A helical minibinder against a 2TM domain-containing protein

The binder covers a largely helical surface of a 2TM domain-containing protein from Actinomycetes, where aromatic and aliphatic side chains lie between more polar ends.

Target: MSDIGSHPYPDPLGDEAELRRLALKRLKAKRDLKAHVLAYVAVNAFLVVLWYMTSGGFFWPIFPILGWGIGLAFHVMDVVSPEPGPAEVAAEMERLRRPSGV

Starting binder, with two helices facing that surface: PPPRRLRKLIRILFIVEVQALSAELALPAMAENIERKAREAGGGGAEAARRLYEIIYEIIYLLMKYETLYEIYIQLRDLDD

Predicted starting complex, target first:
């Protein structure tokens, strides 16, 4: 009792709520990425078909493919290698507030 | 070293500029293709090509506008979270 009972305990309800919030954020980010990829493919495929059916000359769909593709590339990078979330930042700040020598 | 929010805002601005440039390049190129095809067809083909161009122009303009807004929405959501 005396060996471990004097430490302040973290708030388990606060920790659980933060973990749930982070998990929901990550699941939402993955769903948003899937929607972005589907929209990208669908719209650009439509533009290519439109190019083929209307004129067939210079391949003008290359411009929206590249322009929107750059935005998609950044979105993929954000999902695959995300910057630390608020929960991760809060955990790191909590670690920094506690002296390691204590 | 720029803060995370500033890096995100610079990236969003870059994406918006690239997508605007893409529209500025794609739409005239499409118009040139249609006009060339109309010259090859001659006569009534030119009028039909112009009507088709106006419809396609509006569709592409709206699609690129929504693509840009969708991209901004995604990037801003990550910034606010």
């Amino acid at each position: 009792m005396s060996d471990i009972g004097s430490h302040p305990y973290p708030d388990p309800l606060g920790d659980e709520a933060e973990l749930r919030r982070l998990a929901l954020k990550r699941l939402k980010a993955k769903r948003d990425l899937k929607a972005h990829v589907l929209a990208y493919v669908a719209v650009n495929a439509f533009l290519v078909v439109l190019w083929y059916m209307t004129s067939g000359g210079f391949f003008w769909p290359i411009f929206p493919i590249l322009g929107w593709g750059i935005g998609l590339a950044f979105h993929v990078m954000d999902v695959v290698s995300p910057e630390p979330g608020p929960a991760e930042v809060a955990a790191e700040m909590e670690r920094l507030r506690r002296p390691s020598g204590v | 070293p720029p803060p995370r929010r500033l890096r995100k805002l610079i990236r969003i601005l870059f994406i918006v500029e690239v997508q605007a440039l893409s529209a500025e390049l794609a739409l005239p190129a499409m118009a040139e293709n249609i006009e060339r095809k109309a010259r090859e067809a001659g006569g009534g083909g030119a009028e039909a090509a112009r009507r088709l161009y106006e419809i396609i122009y509006e569709i592409i303009y709206l699609l690129m506008k929504y693509e840009t807004l969708y991209e901004i929405y995604i990037q801003l959501r990550d910034l606010d979270d």

All structures and changes in binding here are computed, and none is measured. Each design mutates the parent, meaning the best binder so far, and is compared with it.

Design 1 is I56→T/E71→D/R77→K, all on the second helix. I56 touches target L50 and T54, E71 hydrogen-bonds to target H36, and R77 forms a salt bridge with target D32. What is the predicted effect on binding?

Result: Positive, and this becomes the parent. T56 keeps L50 and K77 keeps the salt bridge. D71 hydrogen-bonds to both H36 and target W68, so the shorter acid may fit better, though no mutation is tested alone.

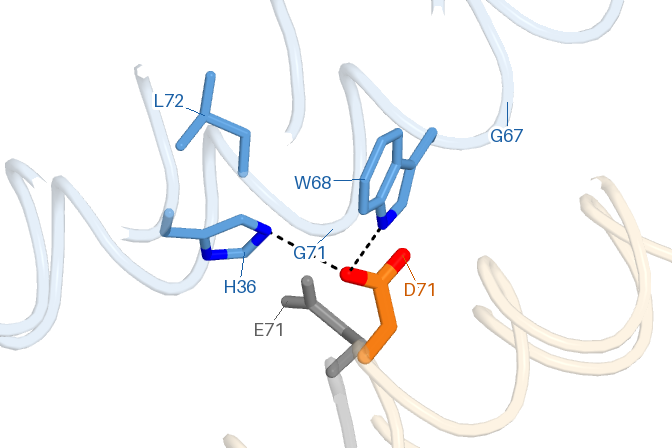
E71→D near target H36 and W68, with the old side chain gray, the new one orange and target residues blue. Each close-up shows one of several predicted models, with close polar atoms joined by dashes; the description keeps to bonds found in a majority of the models.

Design 2 is R11→K/R36→N. On the first helix, R11 lies against target F74 and pairs with target D78, while R36 grazes target G57. Is the interaction likely to be reinforced?

Result: No, likely undermined. K11 keeps both partners and N36 has no stable contact. Arginine's flat guanidinium may suit an aromatic ring beside an acid better than lysine's amine does.

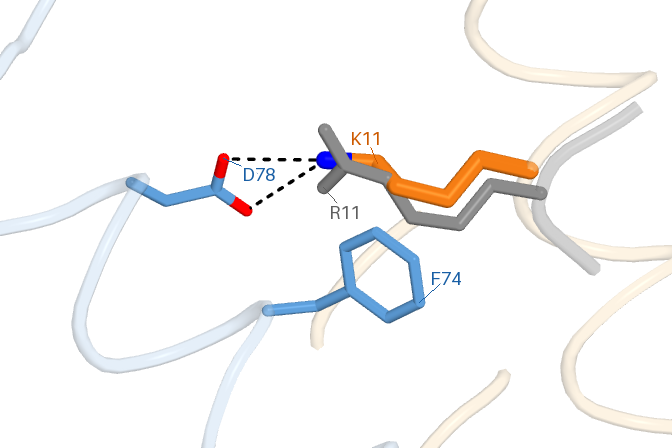
R11→K beside target F74 and D78.

Design 3 is N33→D/I60→M. N33 hydrogen-bonds to the target's loop backbone at G56 and F58, and I60 rests on target L50 and W60. True or false: this design and the parent bind about equally?

Result: False; it is predicted to bind worse. D33 trades the G56 bond for one to target S55, and M60 loses L50. Aspartate lacks asparagine's hydrogen-bond donor, which may matter against a backbone.

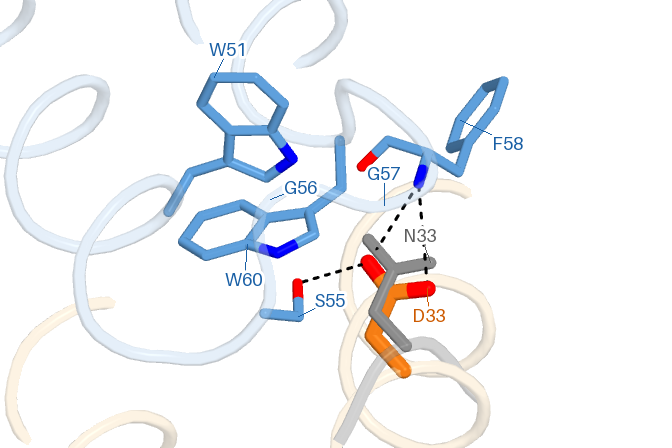
N33→D at the target loop from S55 to F58.

Design 4 is I34→E/Y70→L. I34 only brushes target S55, whereas Y70 lies against target H36 and W68. Is this an upgrade or a downgrade?

Result: A large predicted downgrade, with no reliable placement on the target. Losing a ring beside two aromatic partners could be responsible, as could putting a charge at 34.

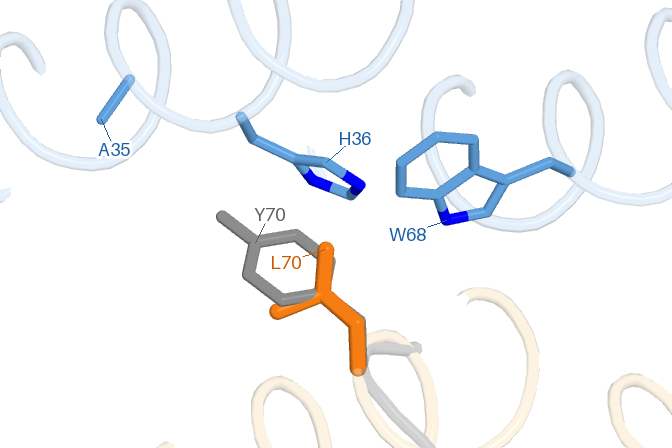
Y70→L near target H36 and W68.

Design 5 is L25→G/Y70→F. L25 touches target F63, and Y70 meets target H36 and W68. How is binding expected to change?

Result: For the worse. G25 hardly reaches F63, and F70 keeps H36 but loses W68. Glycine removes a contact surface and tends to loosen helices; the missing tyrosine hydroxyl may also count.

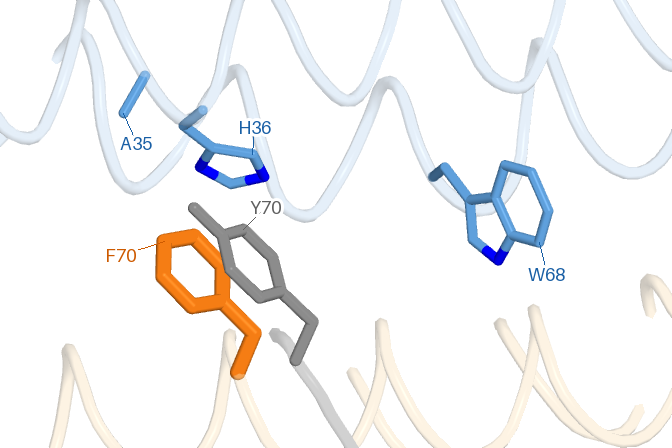
Y70→F near target H36 and W68.

Design 6 is A26→S/I34→V/D71→E. A26 touches target F63, I34 grazes target S55, and D71 bonds to target H36 and W68. Is a stronger interaction likely?

Result: No, a weaker one is predicted. S26 adds target W60 and V34 stays peripheral, but E71 loses W68. This mirrors design 1 and supports, without isolating, a preference for aspartate.

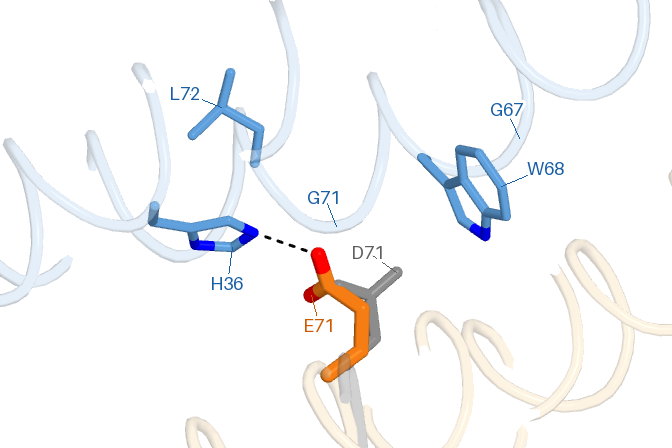
D71→E near target H36, W68 and G71.

Design 7 is S22→L/E67→L. S22 hydrogen-bonds to the backbone of target F63, and E67 sits against target V43 and W68. True or false: binding stays about the same?

Result: False; modelled binding is worse. L67 retains those neighbours and L22 adds target L66, but the bond to F63 disappears. Extra hydrophobic contact may not repay the loss of that polar anchor.

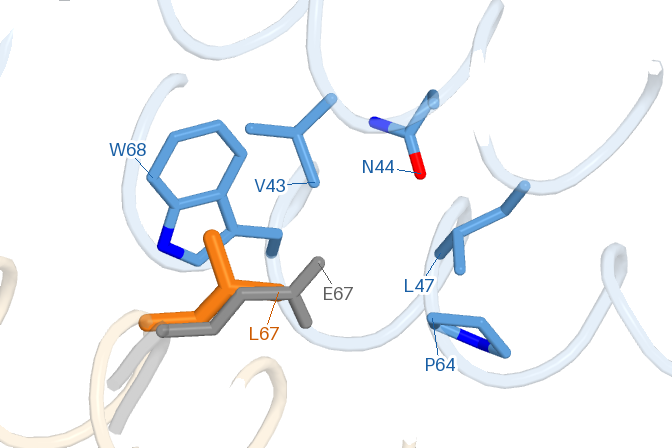
E67→L near target V43 and W68.

Design 8 is R11→E/L25→V/A26→E. R11 engages target F74 and D78, while L25 and A26 both touch target F63. Upgrade or downgrade?

Result: A steep predicted downgrade, leaving no dependable model of the complex. Plausibly, E11 repels target D78 and E26 forces a charge against a nonpolar ring.

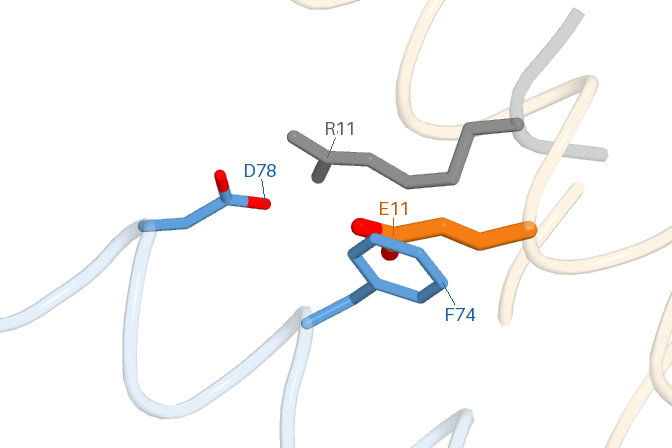
R11→E beside target F74 and D78, with the variant overlaid on the parent's pose.

Design 9 is V18→T/Q19→R/D81→S. V18 touches target I70, Q19 skims target G67 and W68, and the terminal D81 grazes target K25. What is the computed effect on binding?

Result: Negative. T18 keeps I70, R19 meets G67 and W68 more fully, and S81 remains marginal. The contacts do not explain the loss, though threonine's hydroxyl may suit I70 poorly.

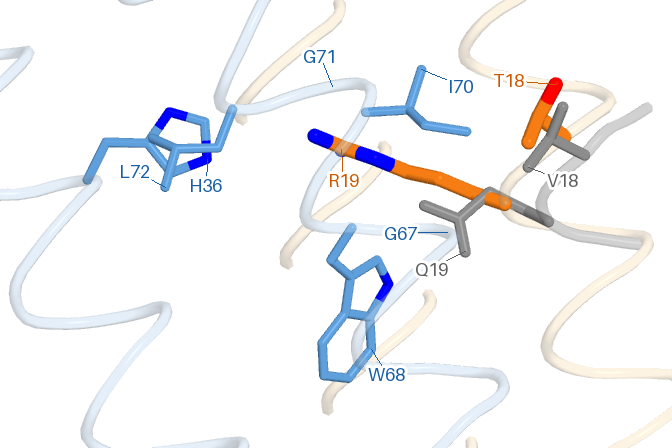
Q19→R and V18→T near target G67, W68 and I70.

Design 10 is L25→R/I60→L. L25 rests on target F63, and I60 on target L50 and W60. Is the interaction likely to be strengthened?

Result: Yes, likely strengthened, and both mutations carry forward. R25 keeps F63, while L60 keeps W60 but loses L50, so the contacts show no obvious gain. Arginine can stack on an aromatic ring, and leucine favors helices more than isoleucine does; either might help.

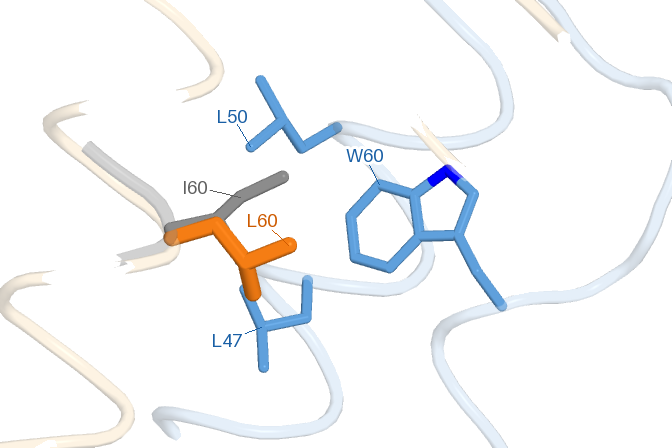
I60→L among target L47, L50 and W60.

Design 11 is Q19→H/I74→V. In the current parent, Q19 touches target G67 and I74 touches target H75. True or false: the design and parent bind about equally?

Result: False; it is predicted to bind better and becomes the parent. H19 lies against target W68, and V74 keeps H75. Binder V18, I59 and L63 gain target G67, L50 and L47, respectively. Ring-to-ring contact and a smaller residue at 74 may let the helices settle closer.

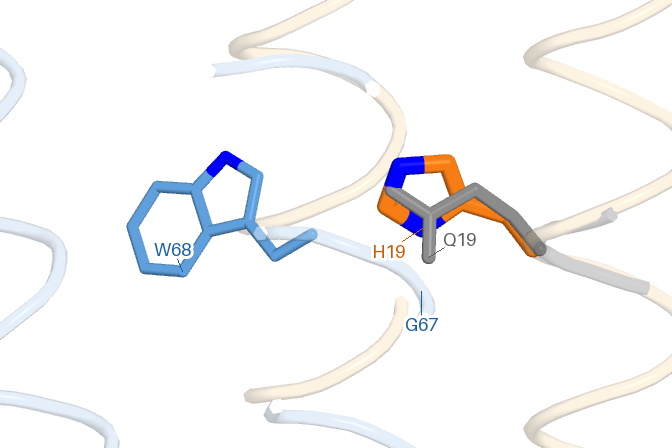
Q19→H beside target G67 and W68.

Design 12 is R11→Q/E67→Q/Y70→F. R11 engages target F74 and D78, E67 meets target V43 and W68, and Y70 touches target H36, A39 and W68. Is this a step up or down?

Result: A long step down in predicted binding. Q11 loses the salt bridge, Q67 loses V43 and the backbone hydrogen bond to W68, and F70 loses A39. Binder I59, L60 and L63 also shed contacts, suggesting a loosened second helix.

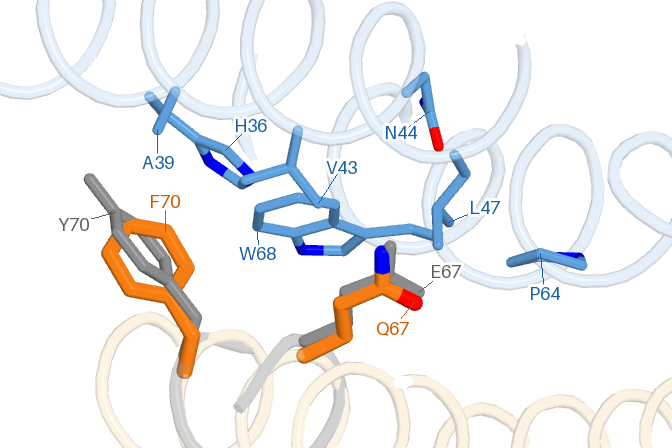
E67→Q and Y70→F near target H36, A39, V43 and W68.

Design 13 is I34→F/D78→Q. I34 grazes target S55, and binder D78 sits near the like charge of target D78. What is the predicted effect on binding?

Result: Neutral, so the parent stays. F34 touches target T54 and S55, and Q78 hydrogen-bonds to target D78. These apparent gains may be too exposed to count, or may be offset elsewhere.

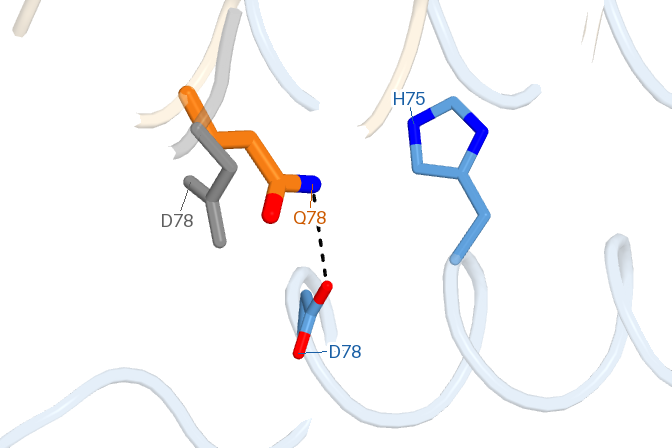
Binder D78→Q near target H75 and D78.

Design 14 is R11→Y/R25→W/A26→W. R11 contacts target F74 and D78, and R25 and A26 contact target F63. Is the interaction likely to be reinforced?

Result: No, likely badly undermined, and the binder's position becomes uncertain. Tyrosine cannot form the salt bridge, and adjacent tryptophans probably crowd F63.

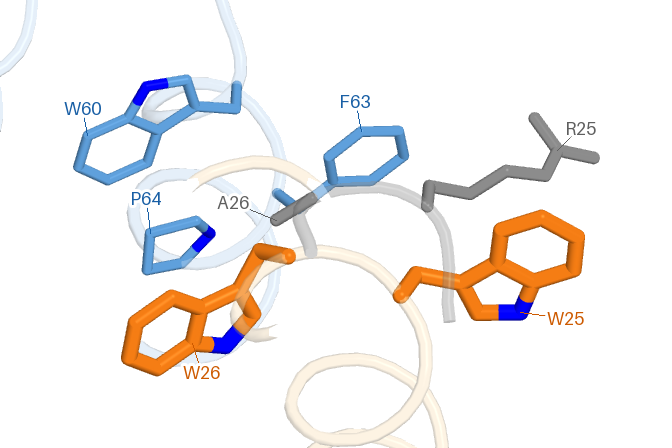
R25→W and A26→W near target W60, F63 and P64.

Design 15 is R11→Q/R25→G/D78→Q. R11 pairs with target D78, R25 lies on target F63, and binder D78 is close to target D78. True or false: binding is roughly unchanged?

Result: False; predicted binding is far worse, with no trustworthy pose. Since Q78 is tolerated in design 13, suspicion falls on the lost charge at 11 and the lost side chain at 25.

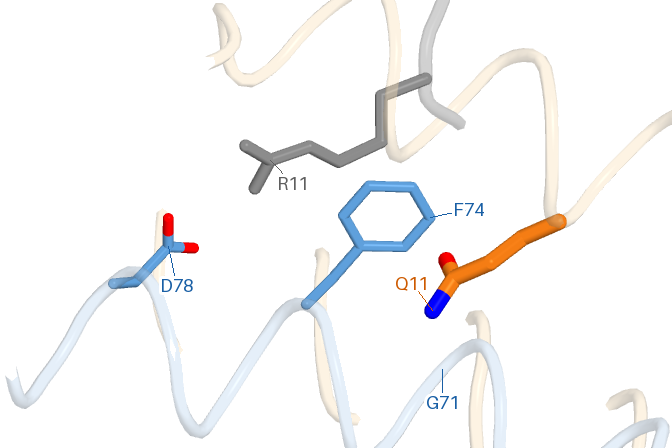
R11→Q near target F74 and D78, with the variant overlaid on the parent's pose.

Design 16 is R11→Q/L60→A. R11 engages target F74 and D78, and L60 touches target L47 and W60. Upgrade or downgrade?

Result: A large predicted downgrade. Q11 keeps F74 without the salt bridge, and A60 scarcely reaches target L47, L50 or W60, probably leaving a hydrophobic gap.

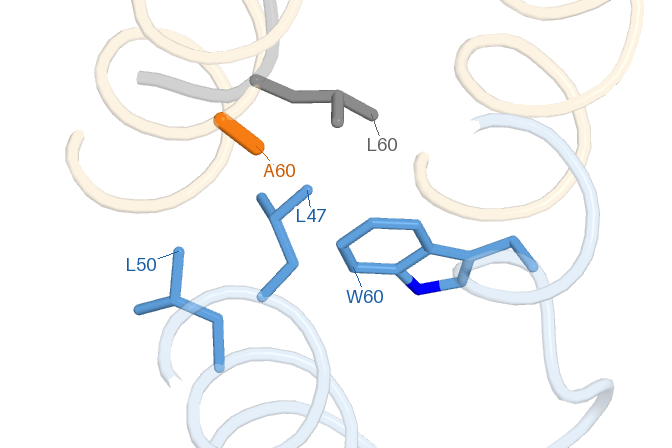
L60→A among target L47, L50 and W60.

The best binder overall is design 11, carrying Q19→H/L25→R/I56→T/I60→L/E71→D/I74→V/R77→K. Its interface is modelled with confidence, and it is predicted to bind far better than the start.

Final binder: PPPRRLRKLIRILFIVEVHALSAERALPAMAENIERKAREAGGGGAEAARRLYEITYEILYLLMKYETLYDIYVQLKDLDD

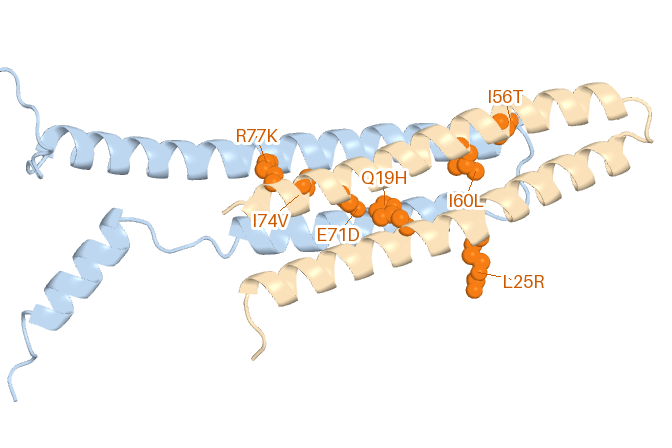
The final complex, target pale blue and binder pale orange, with side chains that differ from the start as orange spheres.

What does this target want? Because mutations come in groups, each preference is an inference. On the binder's first helix, the predictions favor arginine at 11 against target F74 and D78; every design replacing it fares worse. Around target F63, they favor hydrogen-bonding serine at 22, arginine at 25 and a small alanine at 26. Histidine at 19 suits target W68, and asparagine at 33 suits the target's loop backbone.

On the second helix, they favor aliphatic residues at 59, 60 and 63 over the target's hydrophobic patch, with leucine at 60. Around target W68 and H36, they favor glutamate at 67, tyrosine at 70 and aspartate at 71, followed by valine at 74 against target H75 and a positive charge at 77 for target D32.

They argue against removing or reversing the charge at 11, glycine at 25, bulk or charge at 26, alanine at 60, and trading the polar groups at 22, 67 and 70 for purely hydrophobic ones. Additional contact alone does not guarantee better predicted binding.